# Side-chain preferences at a nanobody interface with a nucleoside phosphorylase

The target was the pyrimidine/purine nucleoside phosphorylase of *Clostridioides difficile*.

Target sequence: MSEFKNVTAVKKANVYFDGKVSSRVIILPNGERKTLGLMLPGEYTFSTREEEIMEMLAGSMDVKLPGSNEFVTYKEGQKFNVPSDSSFDLKVNEVVDYCCSYIAD

Starting nanobody, numbered sequentially along the chain: QVQLVESGGGMVQPGGSLRLSCAASGFTIDDYAMSWVRRAPGKGPEWVSTIYAYRGAISYADSVKGRFTISRDNAKNTLYLQMNSLKPEDTALYYCTAGSNRGSGERLEVMDYWGQGTQVTVSS

In silico complex, binder last:
Amino acid sequence: MSEFKNVTAVKKANVYFDGKVSSRVIILPNGERKTLGLMLPGEYTFSTREEEIMEMLAGSMDVKLPGSNEFVTYKEGQKFNVPSDSSFDLKVNEVVDYCCSYIAD
Amino acid sequence: QVQLVESGGGMVQPGGSLRLSCAASGFTIDDYAMSWVRRAPGKGPEWVSTIYAYRGAISYADSVKGRFTISRDNAKNTLYLQMNSLKPEDTALYYCTAGSNRGSGERLEVMDYWGQGTQVTVSS
């Protein structure tokens, strides 16, 4: 079971889509920011400012990345990158846990 | 003192495109759920799209999904709506709004700030 130790946890969660998607910011000891989140079943679109690495912690979902016409299934243990200043679409068919990392330019 | 100023409206033929802008001042748009709402002649306000703060989660009304794209530029504190494949039924006064990030972005009664609107007219 993976874990982050000695982190700052931001108390107020980010909440979207009437509670169907939420995330919690954590700050690692080196100052790196990550978000831990939960998604309920649904279809979602997210935009990006920074490049993101999305890591699947539990469950599976279908993802359509920028420049692709097709959804690809990602499941526990898999990661995918989303370019900065773009967007991506999700089809979430079961409850999903994820960790998002942000890559500064 | 909060202001939202829309621009970019105009007259286009069916199938055309327009890009609306909303310059915000007095607050940071990345702290709010930012929305577009439209009011057609003789009708009540209709929610169009929302982009949520922080993660940039996005939702669209079914009537515009696939044709409209909401986006923001936090450095310019500006919200955008790219409107493609415009139809006569898209004719309306389009408002930029800001409201709480913690609920449904489509609930008009909880939108705290409204702009003056920019007119979009789609006709042959």

All structures and binding effects described here were predicted by computation, and none was measured.

## The CDR2 strand and loop

The first design changed I to H at binder position 58, in CDR2, and was expected to bind about as tightly as the starting nanobody. I58 had rested against target T45 and shared a backbone hydrogen bond with it. The histidine variant could not be placed reliably, so its contacts were uncertain, and the starting sequence remained the running best.

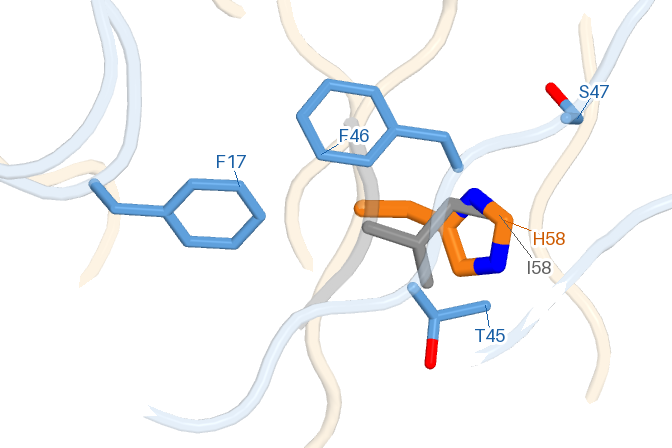
I to H at position 58 near target F17, T45, F46 and S47, with the old side chain gray, the new one orange and target residues blue. Only one of the repeated predictions is pictured each time, with dashes for its possible hydrogen bonds; the text follows the consensus of the predictions, so the two can differ.

The binder was next modified by I to P at position 58, and its predicted affinity fell. No dependable structure emerged. Proline lacks an amide hydrogen and restricts the main chain, so it may have disrupted the backbone pairing with target T45.

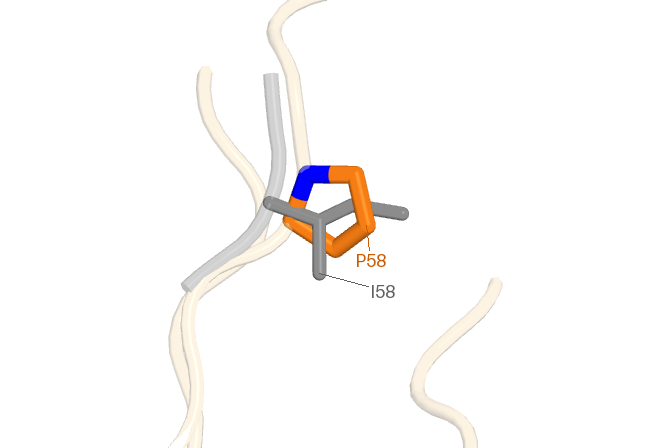
I to P at position 58, with the old binder laid onto the new pose.

In the same loop, Y to L at position 54 reduced predicted binding. The tyrosine had contacted target N14, V25 and T35 and hydrogen-bonded to R33. Leucine may have covered this surface less well than a flat ring, although its placement was too uncertain to confirm this.

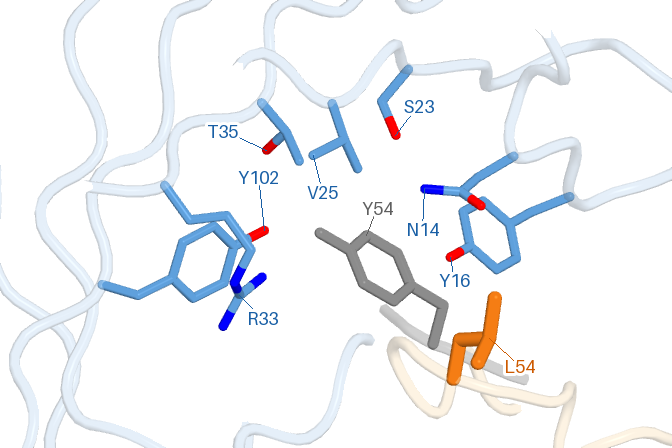
Y to L at position 54, with target N14, Y16, S23, V25, R33, T35 and Y102.

## CDR3 and the hydroxyl-lined site around target Y16

When G to F at position 103 was introduced into CDR3, modelled binding stayed about the same. The glycine had only grazed target D18, whereas phenylalanine lay against V15. Binder R102 traded its bond to the target A13 backbone for contacts with K12 and N14, and CDR2 lost some interactions. Gains and losses may have cancelled, and the substitution was not kept.

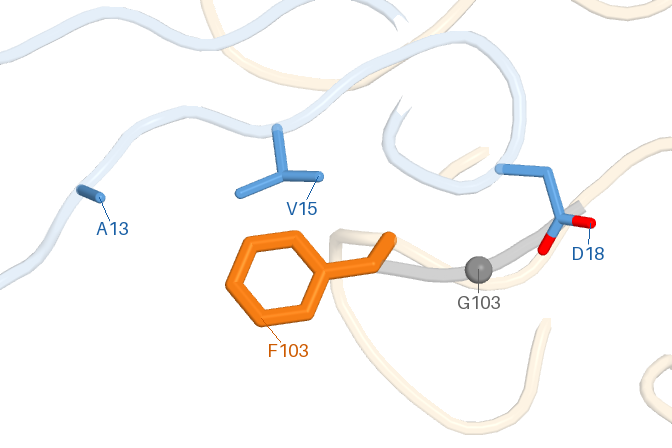
G to F at position 103, with target A13, V15 and D18.

Once R to E at position 55 was in the sequence, predicted affinity was slightly higher, and this design became the running best. The CDR2 arginine had formed a salt bridge with target E52 and leaned on Y16 and F46. Glutamate gave up that bridge but kept the backbone bond to Y16, adding hydrogen bonds to target Y16, S23, T35 and Y102. These residues all carry hydroxyl groups, which plausibly suited a carboxylate acceptor.

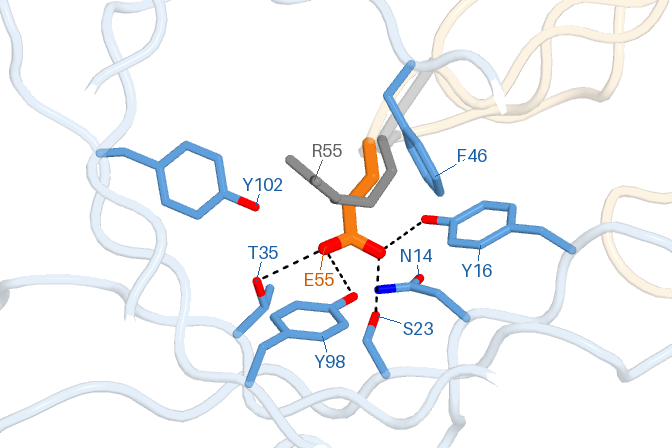
R to E at position 55, with target N14, Y16, S23, T35, F46, Y98 and Y102.

The design with E to H at position 55 was expected to bind more weakly than the new running best. Its geometry was unresolved, but an imidazole ring probably could not reproduce the carboxylate's bonds to the target's cluster of hydroxyls.

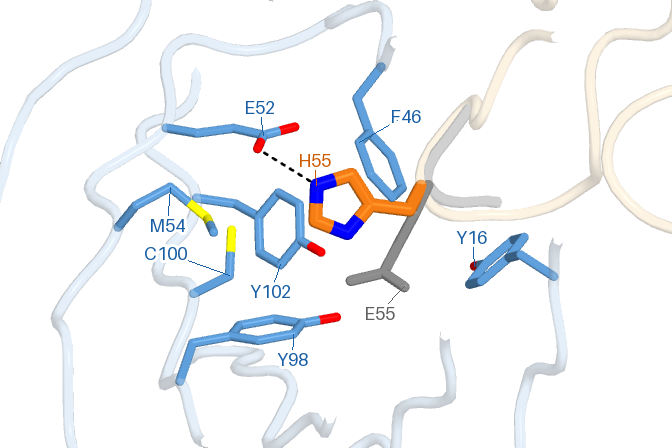
E to H at position 55, with target Y16, F46, E52, M54, Y98, C100 and Y102.

The binder then received G to Y at position 56, I to L at position 58 and E to Y at position 106 together, and its predicted affinity rose. In CDR2, Y56 preserved the backbone bonds to target S47 and added packing against S47, T48 and R49, while L58 reproduced the contacts of isoleucine. In CDR3, E106 had lacked a stable partner, whereas Y106 hydrogen-bonded to target D18.

Binder E55 lost its bond to target Y102, and binder R102 its contact with target V15. Broader packing and removal of a negative charge near target D18 may have outweighed these losses, but no substitution could be credited alone. All three were carried forward.

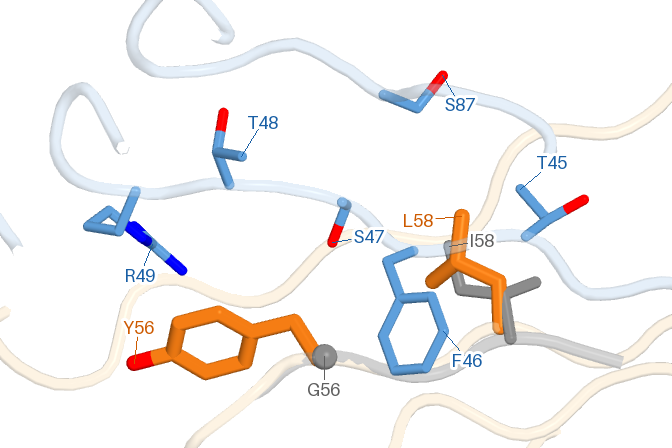
G to Y at position 56 and I to L at position 58, with target T45, F46, S47, T48, R49 and S87.

In this background, E to R at position 55 reduced computed binding. Arginine recovered the salt bridge to target E52 and bonded to Y102, but forfeited the glutamate's side-chain bonds to target Y16, S23, T35 and Y98. Neighboring binder Y56 also lost contacts. As in the earlier comparison, the hydroxyl network appeared to be worth more than the salt bridge.

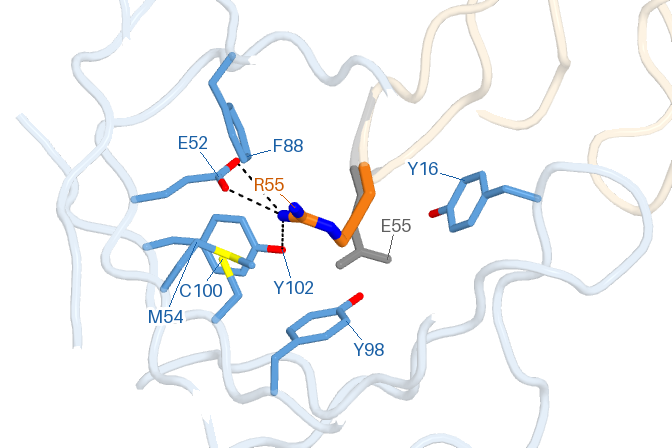
E to R at position 55, with target Y16, E52, M54, F88, Y98, C100 and Y102.

When G to W at position 103 was introduced, predicted binding was essentially unchanged, and glycine was retained. In the running best, G103 made backbone hydrogen bonds with target V15 and D18, while tryptophan merely brushed D18. New packing elsewhere, including binder N101 against target Y16 and binder R102 against target V15, may have compensated.

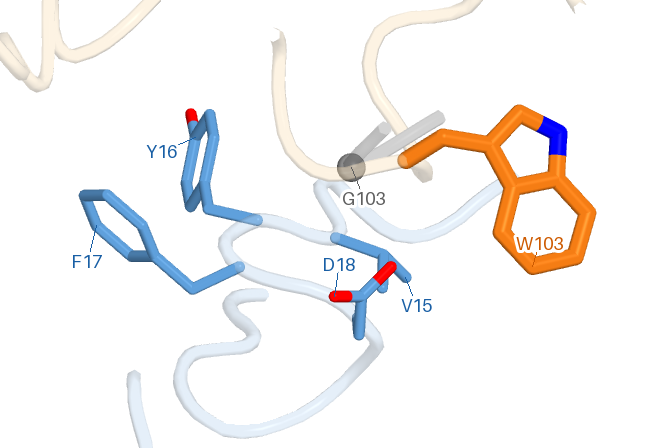
G to W at position 103, with target V15, Y16, F17 and D18.

With E to G at position 55 in the sequence, predicted affinity was far lower. No trustworthy pose was obtained, but glycine has no side chain to replace the glutamate's hydrogen bonds or its packing against target Y16, T35 and F46. That loss was the likely cause.

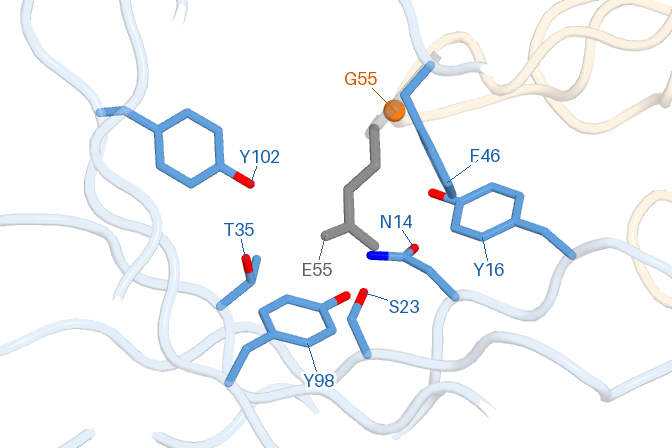
E to G at position 55, with target N14, Y16, S23, T35, F46, Y98 and Y102.

## CDR2 along the target's aromatic surface

The design carrying S to M at position 59 was expected to bind more tightly than the running best, and replaced it. Serine had made no lasting contact, whereas methionine reached target F17. Its longer, flexible, nonpolar side chain probably helped by covering part of that aromatic ring.

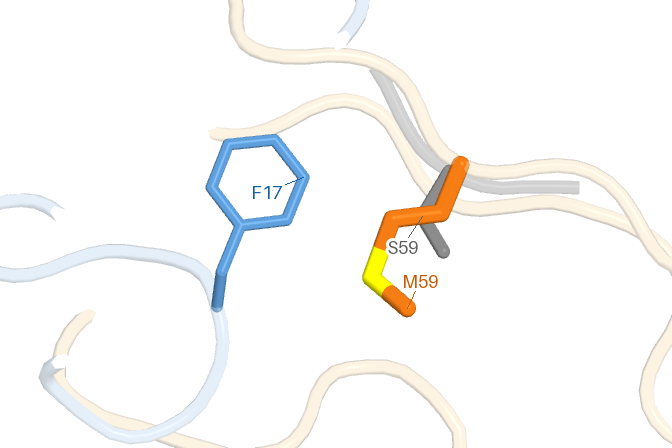
S to M at position 59, with target F17.

The adjacent residue was altered by L to T at position 58, and predicted affinity fell. Threonine kept the backbone pairing with target T45 and added another hydrogen bond there, but lost leucine's packing against T45 and S47. Binder E55 and Y56 also lost hydrogen bonds. Since histidine had been tolerated earlier, threonine's small size seemed a better explanation than polarity alone.

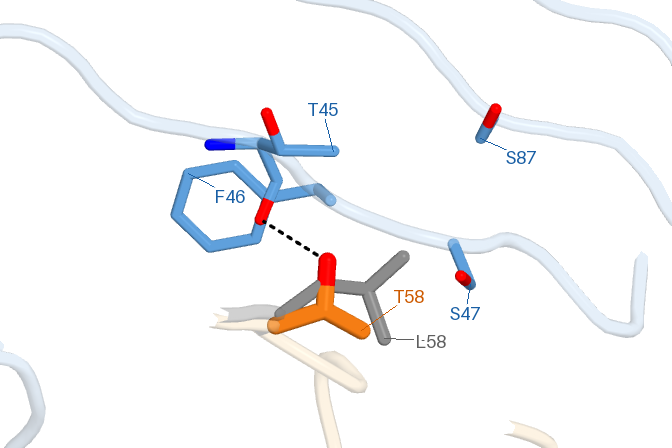
L to T at position 58, with target T45, F46, S47 and S87.

In this binder, A to M at position 57 sharply reduced predicted binding. The alanine methyl group had nestled among target Y16, F17 and F46. The variant gave no reliable structure, but the result suggested that these rings left little room for a longer side chain.

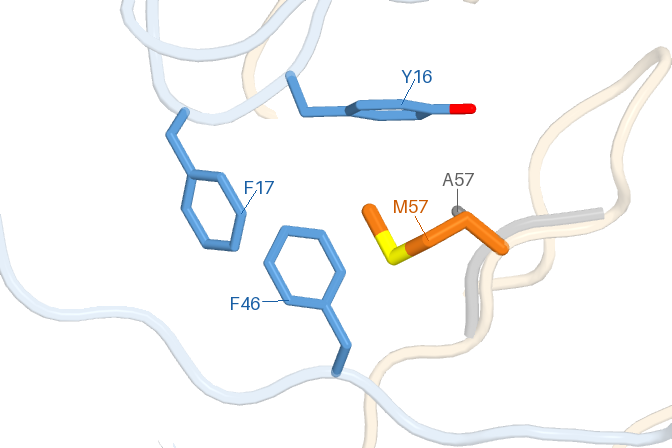
A to M at position 57, with target Y16, F17 and F46 and the old binder laid onto the new pose.

When Y to F at position 54 was introduced, modelled binding stayed about the same, and tyrosine was retained. Both rings lay against target N14. Elsewhere, binder D73 gained a salt bridge to target R49, and binder L58 lost contact with target S47. Read alongside the earlier leucine design, this suggested that the ring mattered more than its hydroxyl.

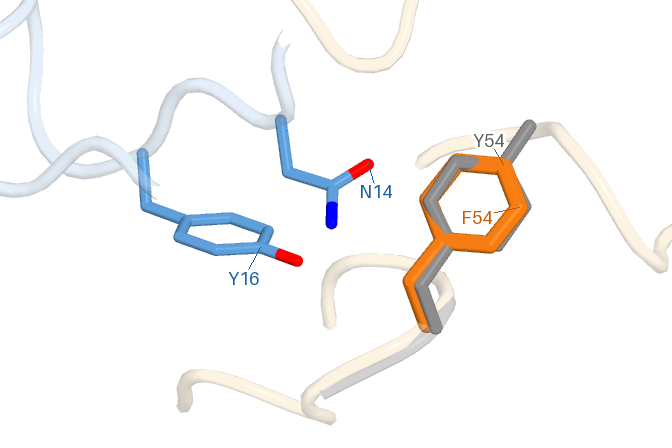
Y to F at position 54, with target N14 and Y16.

## The base of CDR3 and the center of CDR2

Once G to S at position 99 was in place, predicted affinity was higher, and the design became the running best. Neither residue, at the base of CDR3, made a persistent target contact. However, binder Y52 gained a hydrogen bond to the target F17 backbone, and binder G103 gained backbone bonds with target F17 and D18. Serine, being less flexible than glycine, may have acted indirectly by steadying the loop.

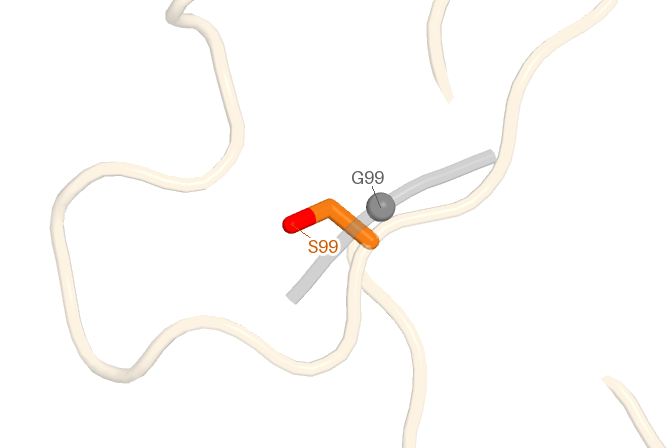
G to S at position 99 of the binder.

The design with A to W at position 57 was expected to bind far more weakly than the running best. Tryptophan reached beyond the alanine's site to target M39, E52, M54, F88 and Y98, but the binder shifted, and its Y52 and A53 lost their contacts with target Y16. As with methionine, the side chain seemed too large for the original arrangement, and its new contacts apparently did not repay the displacement.

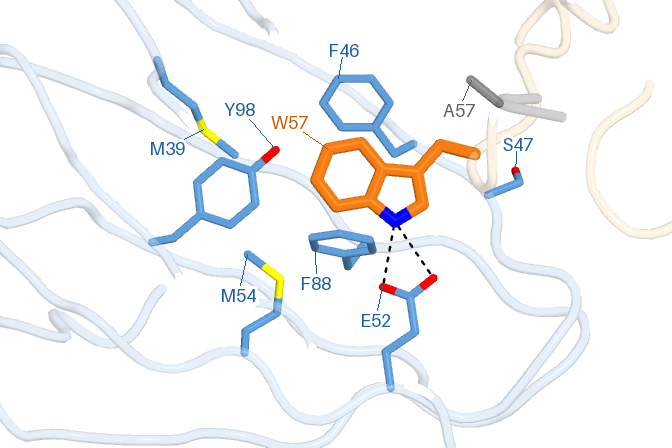
A to W at position 57, with target M39, F46, S47, E52, M54, F88 and Y98 and the old binder laid onto the new pose.

CDR2 was also modified by A to W at position 53, and predicted affinity fell steeply. The alanine backbone had hydrogen-bonded to target Y16, whereas tryptophan found no stable partner. Binder Y54 gained contacts with target V25 and R33, but binder Y52 and E55 lost bonds to target F17 and Y16, respectively. The bulky ring probably disturbed the seating of the loop.

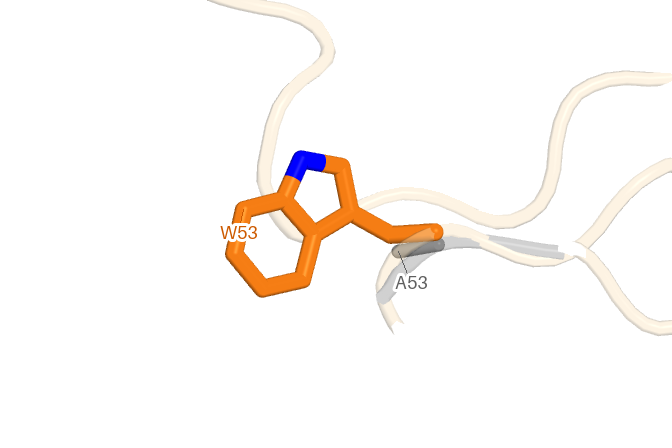
A to W at position 53 of the binder.

In the same loop, E to F at position 55 greatly reduced computed binding. Phenylalanine kept the backbone bond to target Y16 and lay against Y16, F46, M54 and Y98, but made none of the carboxylate's hydrogen bonds. Nonpolar packing appeared to be a poor replacement for them, consistent with the predicted preference for glutamate over arginine, histidine and glycine.

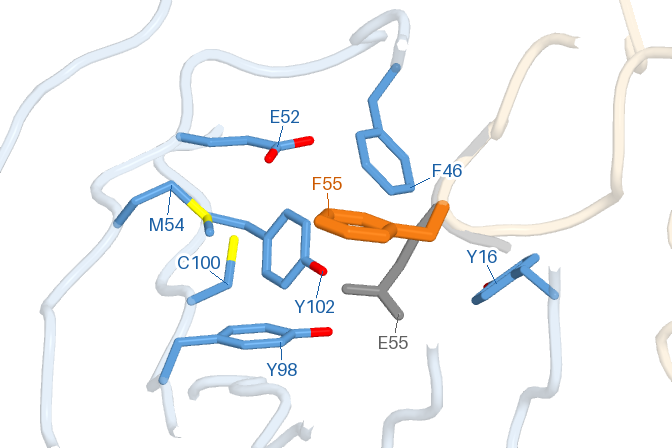
E to F at position 55, with target Y16, F46, E52, M54, Y98, C100 and Y102.

## CDR3 beside target K12 and A13

When R to M at position 102 was introduced, predicted binding held about steady, and the running best was unchanged. Arginine had hydrogen-bonded to the backbone of target A13, while methionine instead rested against K12 and V15. Binder L58 lost contact with target F46, and binder G103 its bond to target F17. The position seemed to accept either a polar or a nonpolar contact.

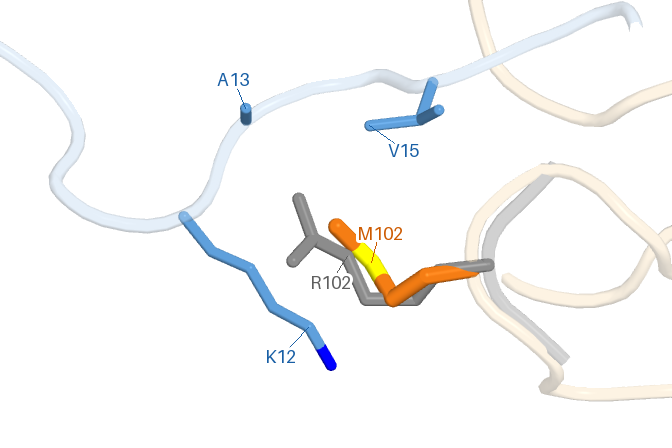
R to M at position 102, with target K12, A13 and V15.

## The interface as a whole

The best design overall was the one completed by G to S at position 99. It also carried R to E at position 55, G to Y at position 56, I to L at position 58, S to M at position 59 and E to Y at position 106. Its interface was modelled with confidence, and it was predicted to bind far better than the starting nanobody.

Final sequence: QVQLVESGGGMVQPGGSLRLSCAASGFTIDDYAMSWVRRAPGKGPEWVSTIYAYEYALMYADSVKGRFTISRDNAKNTLYLQMNSLKPEDTALYYCTASSNRGSGYRLEVMDYWGQGTQVTVSS

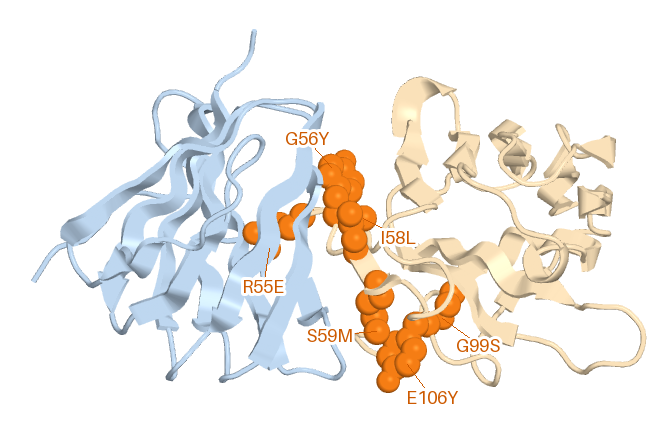
The final complex, with the target pale blue, the binder pale orange and the side chains that differ from the start as orange spheres.

The predictions favored an interface carried mainly by CDR2. At its center they preferred glutamate at binder position 55, bonded to the hydroxyls of target Y16, S23, T35 and Y98, and a small alanine at position 57 against target Y16, F17 and F46. Binder positions 56 and 58 paired through their backbones with target S47 and T45, with tyrosine and leucine supplying packing. An aromatic ring suited position 54, beside target N14, and methionine at position 59 reached target F17.

In CDR3, the predictions favored serine at position 99, apparently as structural support. Binder G103, S104, Y106 and R107 gathered around target D18 with hydrogen bonds and a salt bridge, although the benefit of Y106 was never separated from that of Y56 and L58. Positions 102 and 103 tolerated the nonpolar residues tried, without gain.

The predictions argued against proline or threonine at binder position 58, leucine at 54, and arginine or histidine at 55. They weighed most heavily against bulky side chains in place of the alanines at 53 and 57, and against glycine or phenylalanine at 55, where the target's hydroxyls appeared to call for a carboxylate.